Q: The target is a Nudix hydrolase domain-containing protein from Bacillota.

Target sequence: MKRDFAVAVKAIIVNKDKVLLLHRSKKEMESSYINRREPWDLPGGGLRFFENCPNGLLREIEEETGIIAKIIEPFNVYDVIKSNIHLTIITYICECDTYNVYLSSEHDAFYWLTLDEVRNSNIPKWLKREFEAALKKLK

Starting antibody Fv, with heavy (HC) and light (LC) chains each numbered sequentially: VH: QVQLQESGAEVMKPGASVKISCKATGYDLEYYRMEWMKQRPGGGLEYIGEIQPYFGIIYYNEKFKGKATFTADTSSNTAYMQLSSLTSEDSAVYYCARLNGSQDYWGQGTTLTVSS VL: DIELTQSPATLSVTPGDSVSLSCRASQSVGRYLHWYQQKSHEPPRLLIKYASIRASGIPSRFSGSGSGTDFTLSINSVETEDFGMYFCGQNSQRVITFGGGTKLEIK

Predicted structure:
């Protein structure tokens, strides 16, 4: 039996009063280890073996969104454990100066959401809490 | 194979209301913003507004507040725009569109003629 | 609202000519400027998205350039199928706006 260990880094990107939310492409959802049915995503991805978390995060943000972000702080750590993979996910609060997003093939839509829009949505509760905390942290 | 199919042409009398449908195939409309546009004969495009069903976000361009009403039925994968209190100024072609992301998808257009 | 001013209003050219169409925004739209072609009785056809990225299936003779407020659509060696209306549109803000159009017609 082959069991893998991996680390992914994800960004809660804030610009002024909004946070960035991505929609996963059909192809990306079908290949997912975490949740093949969850359409919502944060910028980020798996670390390469010789890559530290900050550099991996900034690389993934730029590759997936075209954004050059500033890391503010790590925020949360959680795990997804499946029969053949243990994925540890580290989230970061990040900031940027632009609303311009240029998506890679992994995502097919994006949204800049205000706090009220987050609160009124049906996105997962854990994601609501992460967005609310990031927006309050950065005013 | 994303496609947006609008309802057929309408001829209406002043003061009536009309409801234009936009059926999406090839994707779940619930998760995407949908825009609505107006184009008068020989004229340019005007943005009426947009709906995002998942987030419950509905925005109307100020010019169209009270004129247009957006709804969506996620079970039938269909978006709707209702135009009320029709006048001759409402005679135009109306488009639904999905413009969020790397590609654009446009409906074929619904021609509305308002005449007495 | 962001105004988009297109010029010229009409371009009369012979097939084989190369042309440039201009779109100017009243304030910066970054790269959120898109170019469309529209034939009679058809919906707009996306040519260029995000100022410079050709849409799927669009011939390489179409190219876009610019950022901020000044944008150009270039057509290298116009073909007979290219005659029609051309619009720029922007969605950098909530209210989407379009230019008045440039008519490309045969000389």
């Amino acid at each position: 039996m082959k069991r893998d260990f991996a680390v992914a880094v994800k960004a809660i990107i804030v610009n002024k009063d909004k946070v960035l939310l991505l929609h996963r492409s059909k192809k990306e959802m079908e290949s997912s280890y975490i949740n093949r049915r969850e359409p919502w995503d944060l910028p980020g991805g798996g670390l390469r073996f010789f890559e530290n978390c900050p550099n991996g995060l900034l690389r993934e943000i730029e590759e997936e969104t075209g954004i050059i972000a500033k890391i503010i702080e790590p925020f949360n750590v959680y795990d997804v454990i499946k029969s053949n993979i243990h994925l540890t996910i580290i989230t970061y609060i990040c900031e940027c100066d632009t609303y311009n997003v240029y998506l890679s093939s992994e995502h097919d839509a994006f949204y800049w959401l205000t706090l009220d829009e987050v609160r009124n949505s049906n996105i997962p509760k854990w994601l609501k809490r992460e967005f609310e905390a990031a927006l309050k942290k950065l005013k | 194979q994303v496609q947006l199919q609008e309802s057929g042409a309408e001829v209406m009398k002043p003061g009536a209301s009309v409801k234009i449908s936009c059926k999406a195939t090839g994707y779940d409309l619930e998760y995407y913003r949908m825009e609505w546009m107006k184009q008068r004969p020989g004229g340019g495009l005007e943005y009426i507004g947009e709906i995002q069903p998942y987030f419950g976000i509905i925005y109307y361009n100020e010019k169209f507040k009270g004129k247009a009403t957006f709804t969506a039925d996620t079970s039938s994968n269909t978006a709707y725009m209702q135009l009320s209190s029709l006048t001759s100024e409402d005679s135009a072609v109306y488009y639904c569109a999905r413009l969020n992301g790397s590609q654009d998808y446009w409906g074929q257009g619904t021609t509305l003629t308002v005449s007495s | 609202d962001i105004e988009l001013t297109q010029s010229p209003a009409t371009l009369s050219v012979t097939p084989g000519d190369s042309v440039s169409l201009s779109c100017r925004a009243s304030q910066s739209v970054g790269r959120y400027l898109h170019w469309y072609q529209q034939k009679s009785h058809e919906p707009p056809r996306l040519l260029i998205k995000y100022a410079s990225i050709r849409a799927s299936g669009i011939p390489s003779r179409f190219s876009g350039s610019g950022s901020g407020t000044d944008f150009t659509l270039s057509i290298n060696s116009v073909e007979t199928e290219d005659f029609g209306m051309y619009f720029c549109g922007q969605n950098s803000q909530r209210v989407i706006t379009f230019g008045g159009g440039t008519k490309l017609e045969i000389k």

A: Nothing here has been made or tested, so every structure and binding effect is a prediction.

Q: In the first trial, can the HC Y32N variant out-bind the starting design?

A: No, it is predicted to fall short. This CDR-H1 substitution trades an aromatic ring for a small amide. Neither version has a reliable pose on the target, so contacts cannot explain the drop. The start remains the current lead.

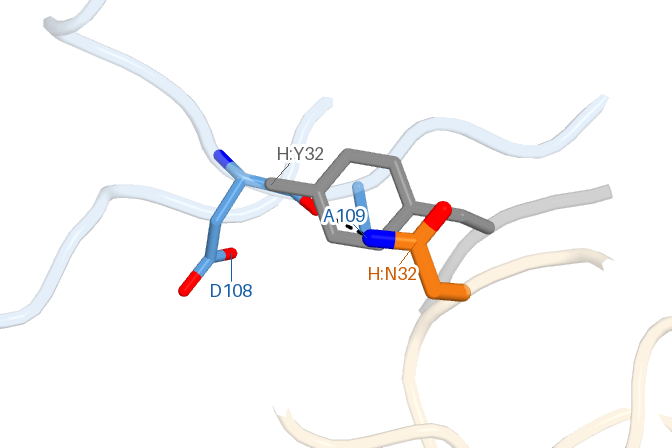
HC Y32N near target Asp108 and Ala109, with the old binder laid onto the new pose, the old side chain gray, the new one orange and target residues blue. In every panel, a dashed line is a polar contact in that particular model; only those that persist from model to model count as bonds in the text.

Q: Are HC Q52F and LC Y32F tolerated together without loss of affinity?

A: No, predicted affinity is lost. CDR-H2 gains a ring and CDR-L1 loses a hydroxyl, but the binding mode stays uncertain, and neither change can be blamed alone.

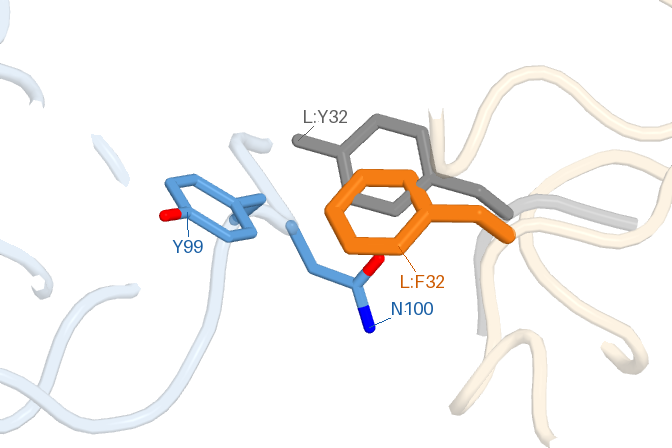
LC Y32F near target Tyr99 and Asn100, with the old binder laid onto the new pose.

Q: Is binding better after HC Y32R with HC Q52L, or not?

A: It is predicted to be worse. A positive charge in CDR-H1 and an aliphatic side chain in CDR-H2 still give no dependable pose to interpret. The current lead is unchanged.

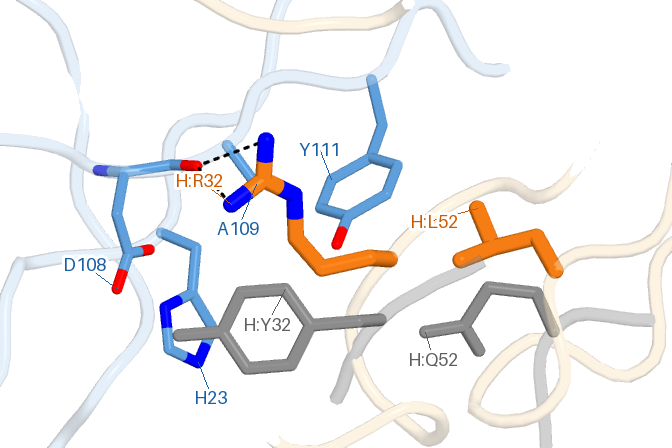
HC Y32R and HC Q52L with target His23, Asp108, Ala109 and Tyr111.

Q: Suppose HC Y54F were present. Would the antibody become a poorer binder?

A: No, a far better one in the prediction. A well-defined pose appears, with HC Phe54 in CDR-H2 resting against target loop residues Trp40, Asn122 and Ile123. Only a hydroxyl has gone, which suggests that this largely nonpolar spot takes a plain ring more readily than a polar-tipped one. This variant becomes the current lead.

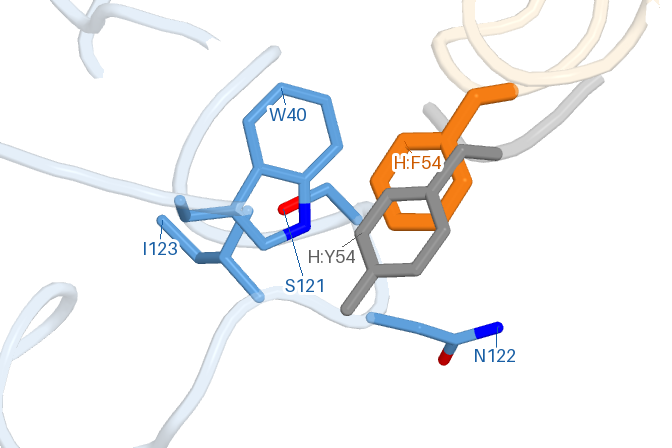
HC Y54F with target Trp40, Ser121, Asn122 and Ile123.

Q: Does LC R31K improve binding to the target?

A: No, it makes predicted binding worse. LC Arg31 in CDR-L1 lies against target Tyr102. Lysine keeps that contact and adds a hydrogen bond through its backbone, so the contacts don't account for the loss. Arginine's flat guanidinium group may simply suit an aromatic neighbour better, and it stays.

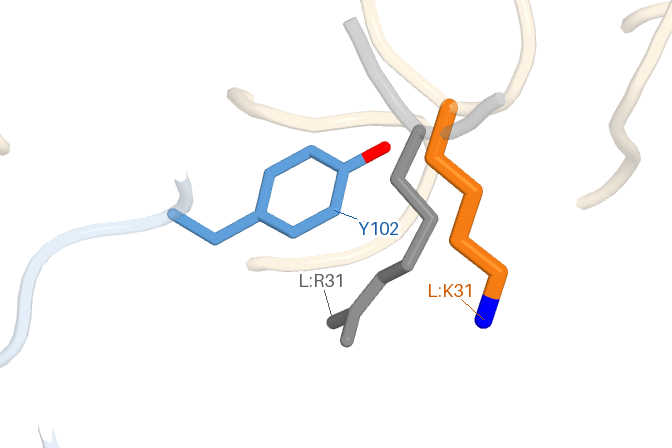
LC R31K with target Tyr102.

Q: Does the LC S92D variant lose affinity for the target?

A: Yes, computed affinity falls. Serine and aspartate at this CDR-L3 position both only graze target Asn100. The cause is unclear, though the added charge may be costly to accommodate without a partner.

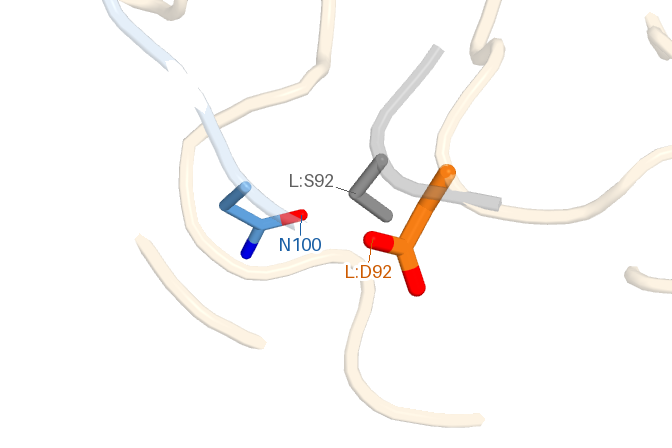
LC S92D with target Asn100.

Q: Can the HC I57V variant out-bind the current lead?

A: No, it is predicted to fall far short. HC Ile57 in CDR-H2 leans on Glu117 in a target helix, and with valine the pose is no longer dependable. Isoleucine's extra carbon may be needed to reach the glutamate side chain, so it is kept.

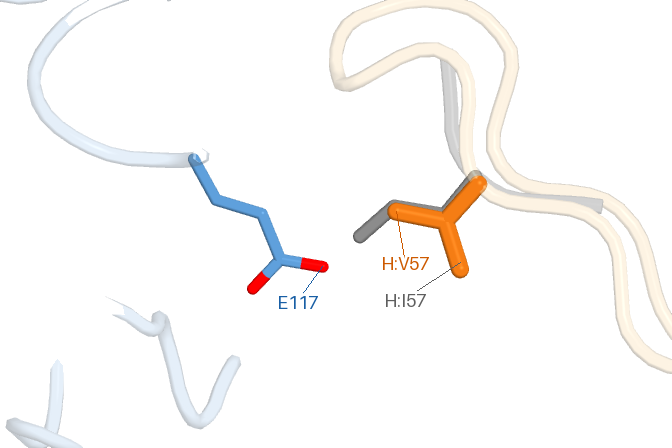
HC I57V with target Glu117.

Q: Is HC F54W tolerated without loss of affinity?

A: No, much of the predicted affinity is lost. Phenylalanine fits against target Trp40, Asn122 and Ile123, whereas tryptophan leaves the complex unresolved. Both tyrosine and tryptophan are larger and carry a polar group, so the site seems to favor a compact, nonpolar ring.

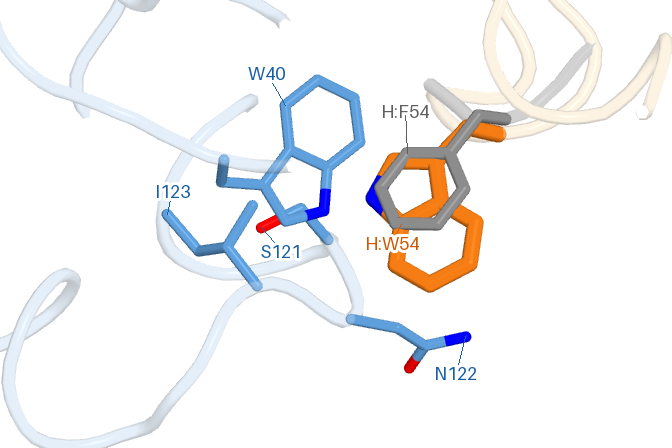
HC F54W with target Trp40, Ser121, Asn122 and Ile123.

Q: Is binding better after HC F54L with HC I57N, or not?

A: It is far worse, as modelled. The ring beside target Trp40 becomes aliphatic, the isoleucine beside target Glu117 becomes polar, and no clear pose survives. Either change could be responsible, so this trial does not show how leucine would fare alone.

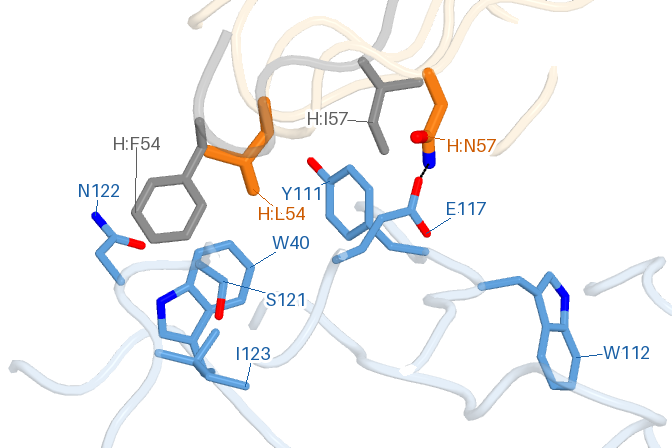
HC F54L and HC I57N with target Trp40, Tyr111, Trp112, Glu117, Ser121, Asn122 and Ile123.

Q: Suppose LC Y50A were present. Would that make a poorer binder?

A: Yes, a much poorer one is expected. LC Tyr50 in CDR-L2 sits against target Tyr102, and cutting it back to a methyl group leaves the pose uncertain. That aromatic contact probably helps anchor the light chain. The current lead still carries only HC Y54F.

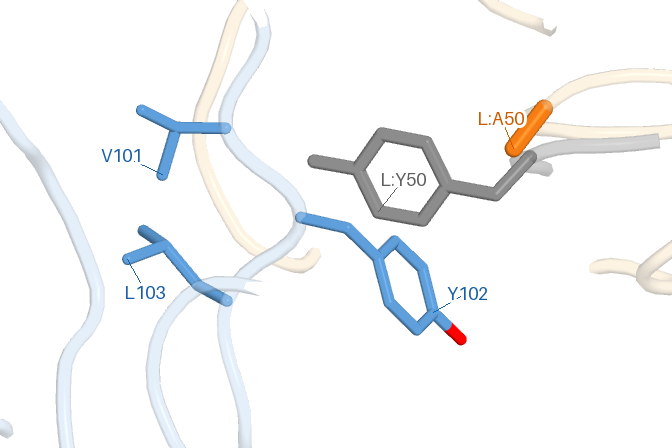
LC Y50A with target Val101, Tyr102 and Leu103.

Q: Does HC S102Q together with LC Y32F improve binding?

A: Yes, the prediction improves. HC Ser102 in CDR-H3 makes no lasting contact, while the longer glutamine hydrogen-bonds to the backbone of target loop residues Leu103 and Ser104. LC Phe32 keeps the tyrosine's packing against target Asn100 and Val101 but gives up its hydrogen bond to the Val101 backbone. Elsewhere, HC Tyr32 loses a hydrogen bond to target His23, and HC Asn100 loses contact with target Ala109.

The glutamine's reach is a plausible source of the gain, but this trial cannot separate the substitutions. Both join the current lead.

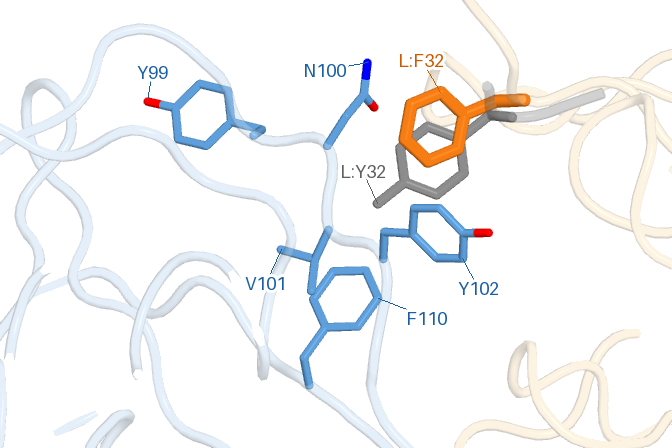
LC Y32F with target Tyr99, Asn100, Val101, Tyr102 and Phe110.

Q: Does the HC Y31N variant lose affinity?

A: Yes, the computed loss is large. HC Tyr31 in CDR-H1 presses against target His23 and Trp40, and its backbone hydrogen-bonds to target Tyr111. Asparagine preserves the hydrogen bond but loses the packing, which points to the ring as the valuable part. Tyrosine stays.

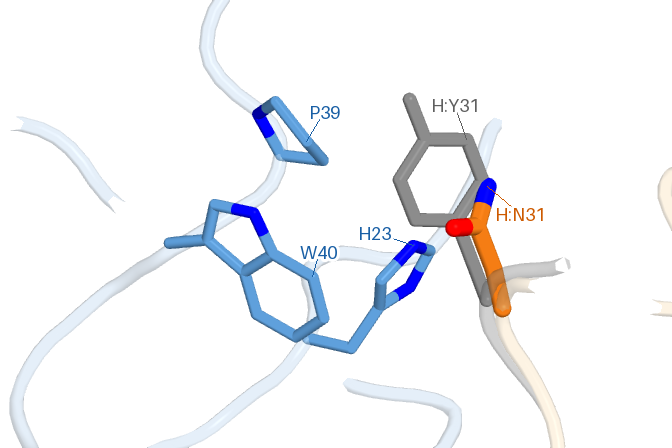
HC Y31N with target His23, Pro39 and Trp40.

Q: Can the LC I53V variant out-bind the current lead?

A: No, the prediction is about a tie. LC Ile53 in CDR-L2 rests on target Tyr102, which the shorter valine only brushes. Close packing from this position seems dispensable, but with no gain, isoleucine is retained.

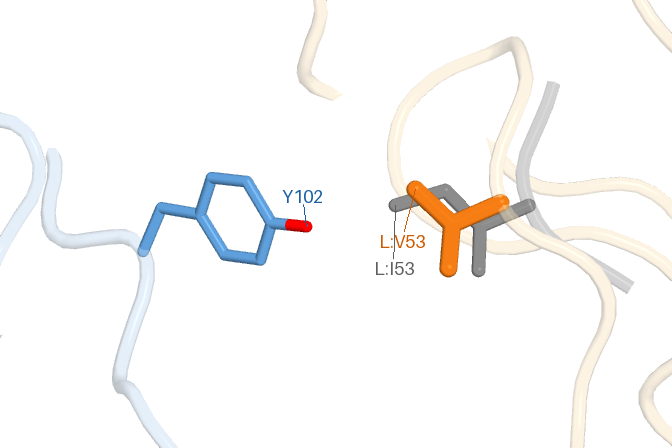
LC I53V with target Tyr102.

Q: Is HC Y32V tolerated without loss of affinity?

A: No, predicted affinity drops sharply. HC Tyr32 covers target strand residues His23, Asp108 and Ala109 and hydrogen-bonds to Asp108. Valine has neither the broad ring nor the hydroxyl, and the pose becomes unreliable. Together with the earlier asparagine result, this suggests that a small side chain cannot replace the tyrosine.

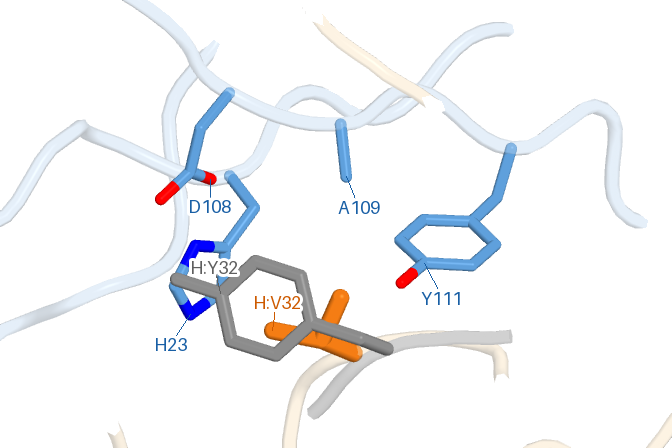
HC Y32V with target His23, Asp108, Ala109 and Tyr111.

Q: Is binding better after HC F55M, or not?

A: The prediction is far worse. HC Phe55 in CDR-H2 nestles among target Leu21, Trp40, Tyr111, Leu113, Ser121 and Ile123, a mostly hydrophobic patch where strands and loops meet. Methionine is also hydrophobic, yet gives no settled pose. The patch likely needs the shape and rigidity of a ring, so phenylalanine stays.

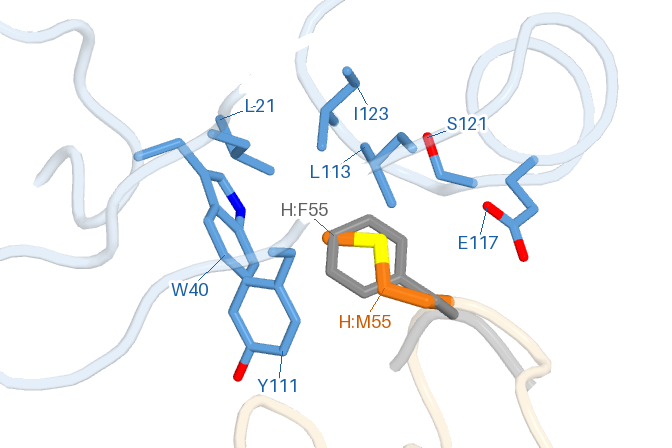
HC F55M with target Leu21, Trp40, Tyr111, Leu113, Glu117, Ser121 and Ile123.

Q: Suppose HC Q102S and LC I53T were both present. Would this be a poorer binder?

A: Yes, far poorer by prediction. Returning to serine removes the hydrogen bonds to the backbone of target Leu103 and Ser104, and threonine has no stable contact where isoleucine met target Tyr102. Since valine was tolerated at LC position 53, losing the glutamine may matter more. Threonine also adds polarity, though, so the cause stays open. Neither change is kept.

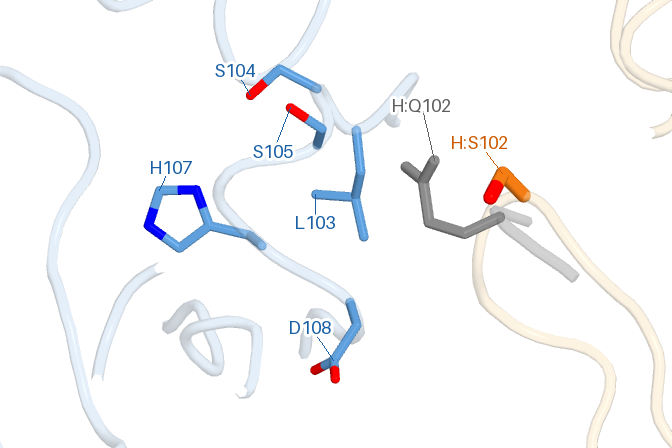
HC Q102S with target Leu103, Ser104, Ser105, His107 and Asp108.

Q: Does HC Q52I improve binding to the target?

A: Yes, predicted binding improves. HC Gln52 in CDR-H2 both hydrogen-bonds to target Tyr111 and lies against it, while isoleucine keeps only the packing. Other contacts also go: HC Tyr32 with target His23, HC Arg33 with target Tyr111, and HC Phe54 with target Ile123.

The contacts alone don't explain a gain, but a branched hydrocarbon may sit against the Tyr111 ring more favorably than an amide that must shed water. Phenylalanine and leucine here were tried only alongside other changes in a design with no settled pose, so they are not a fair comparison. This variant becomes the current lead.

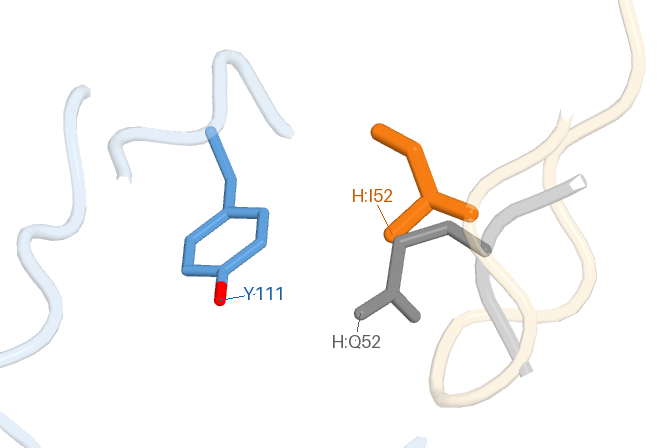
HC Q52I with target Tyr111.

Q: Which design is best overall?

A: This last one, carrying HC Q52I, HC Y54F, HC S102Q and LC Y32F. It has a confidently modelled interface and is predicted to bind far better than the start.

Its sequence is: VH: QVQLQESGAEVMKPGASVKISCKATGYDLEYYRMEWMKQRPGGGLEYIGEIIPFFGIIYYNEKFKGKATFTADTSSNTAYMQLSSLTSEDSAVYYCARLNGQQDYWGQGTTLTVSS VL: DIELTQSPATLSVTPGDSVSLSCRASQSVGRFLHWYQQKSHEPPRLLIKYASIRASGIPSRFSGSGSGTDFTLSINSVETEDFGMYFCGQNSQRVITFGGGTKLEIK

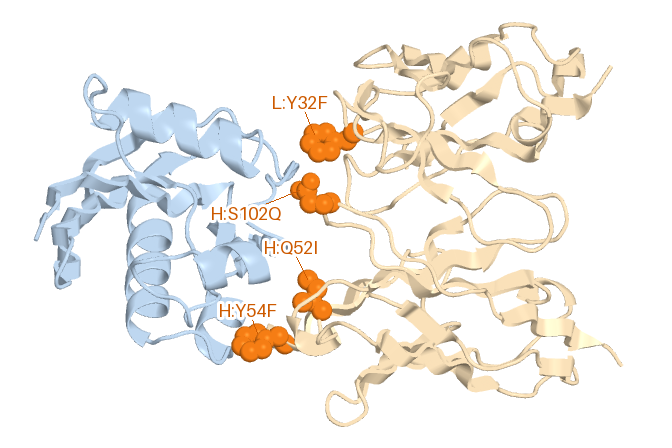
The final complex, with the target pale blue, the binder pale orange and the side chains that differ from the start as orange spheres.

Q: What does this target want from a binder?

A: The predictions favor aromatic rings over the target surface around Trp40 and Tyr111. That means HC Phe55 in the hydrophobic patch, HC Phe54 against Trp40 and Asn122, and HC Tyr31 against His23 and Trp40. HC Tyr32 adds packing and a hydrogen bond at target Asp108. Isoleucine is favored at HC position 52, against target Tyr111, and at HC position 57, against target Glu117.

Along the target loop from Asn100 to Ser105, they favor LC Tyr50 and LC Arg31 beside Tyr102, with either isoleucine or valine at LC position 53. HC Gln102 bonds to that loop's backbone and touches Ser105, while LC Phe32 covers Asn100 and Val101, though their benefit is seen only as a pair. LC Ser92 reaches target Asn100 through a backbone hydrogen bond. LC Arg94 lies near the like-charged target Lys18, a possible repulsion that no trial examines.

The predictions argue against swapping the key rings for small or flexible side chains, putting tyrosine or tryptophan at HC position 54, shortening HC Ile57, or placing aspartate at LC position 92. An extra hydrogen bond is no guarantee of better predicted binding, since LC R31K gains one and fares worse, while HC Q52I loses one and fares better.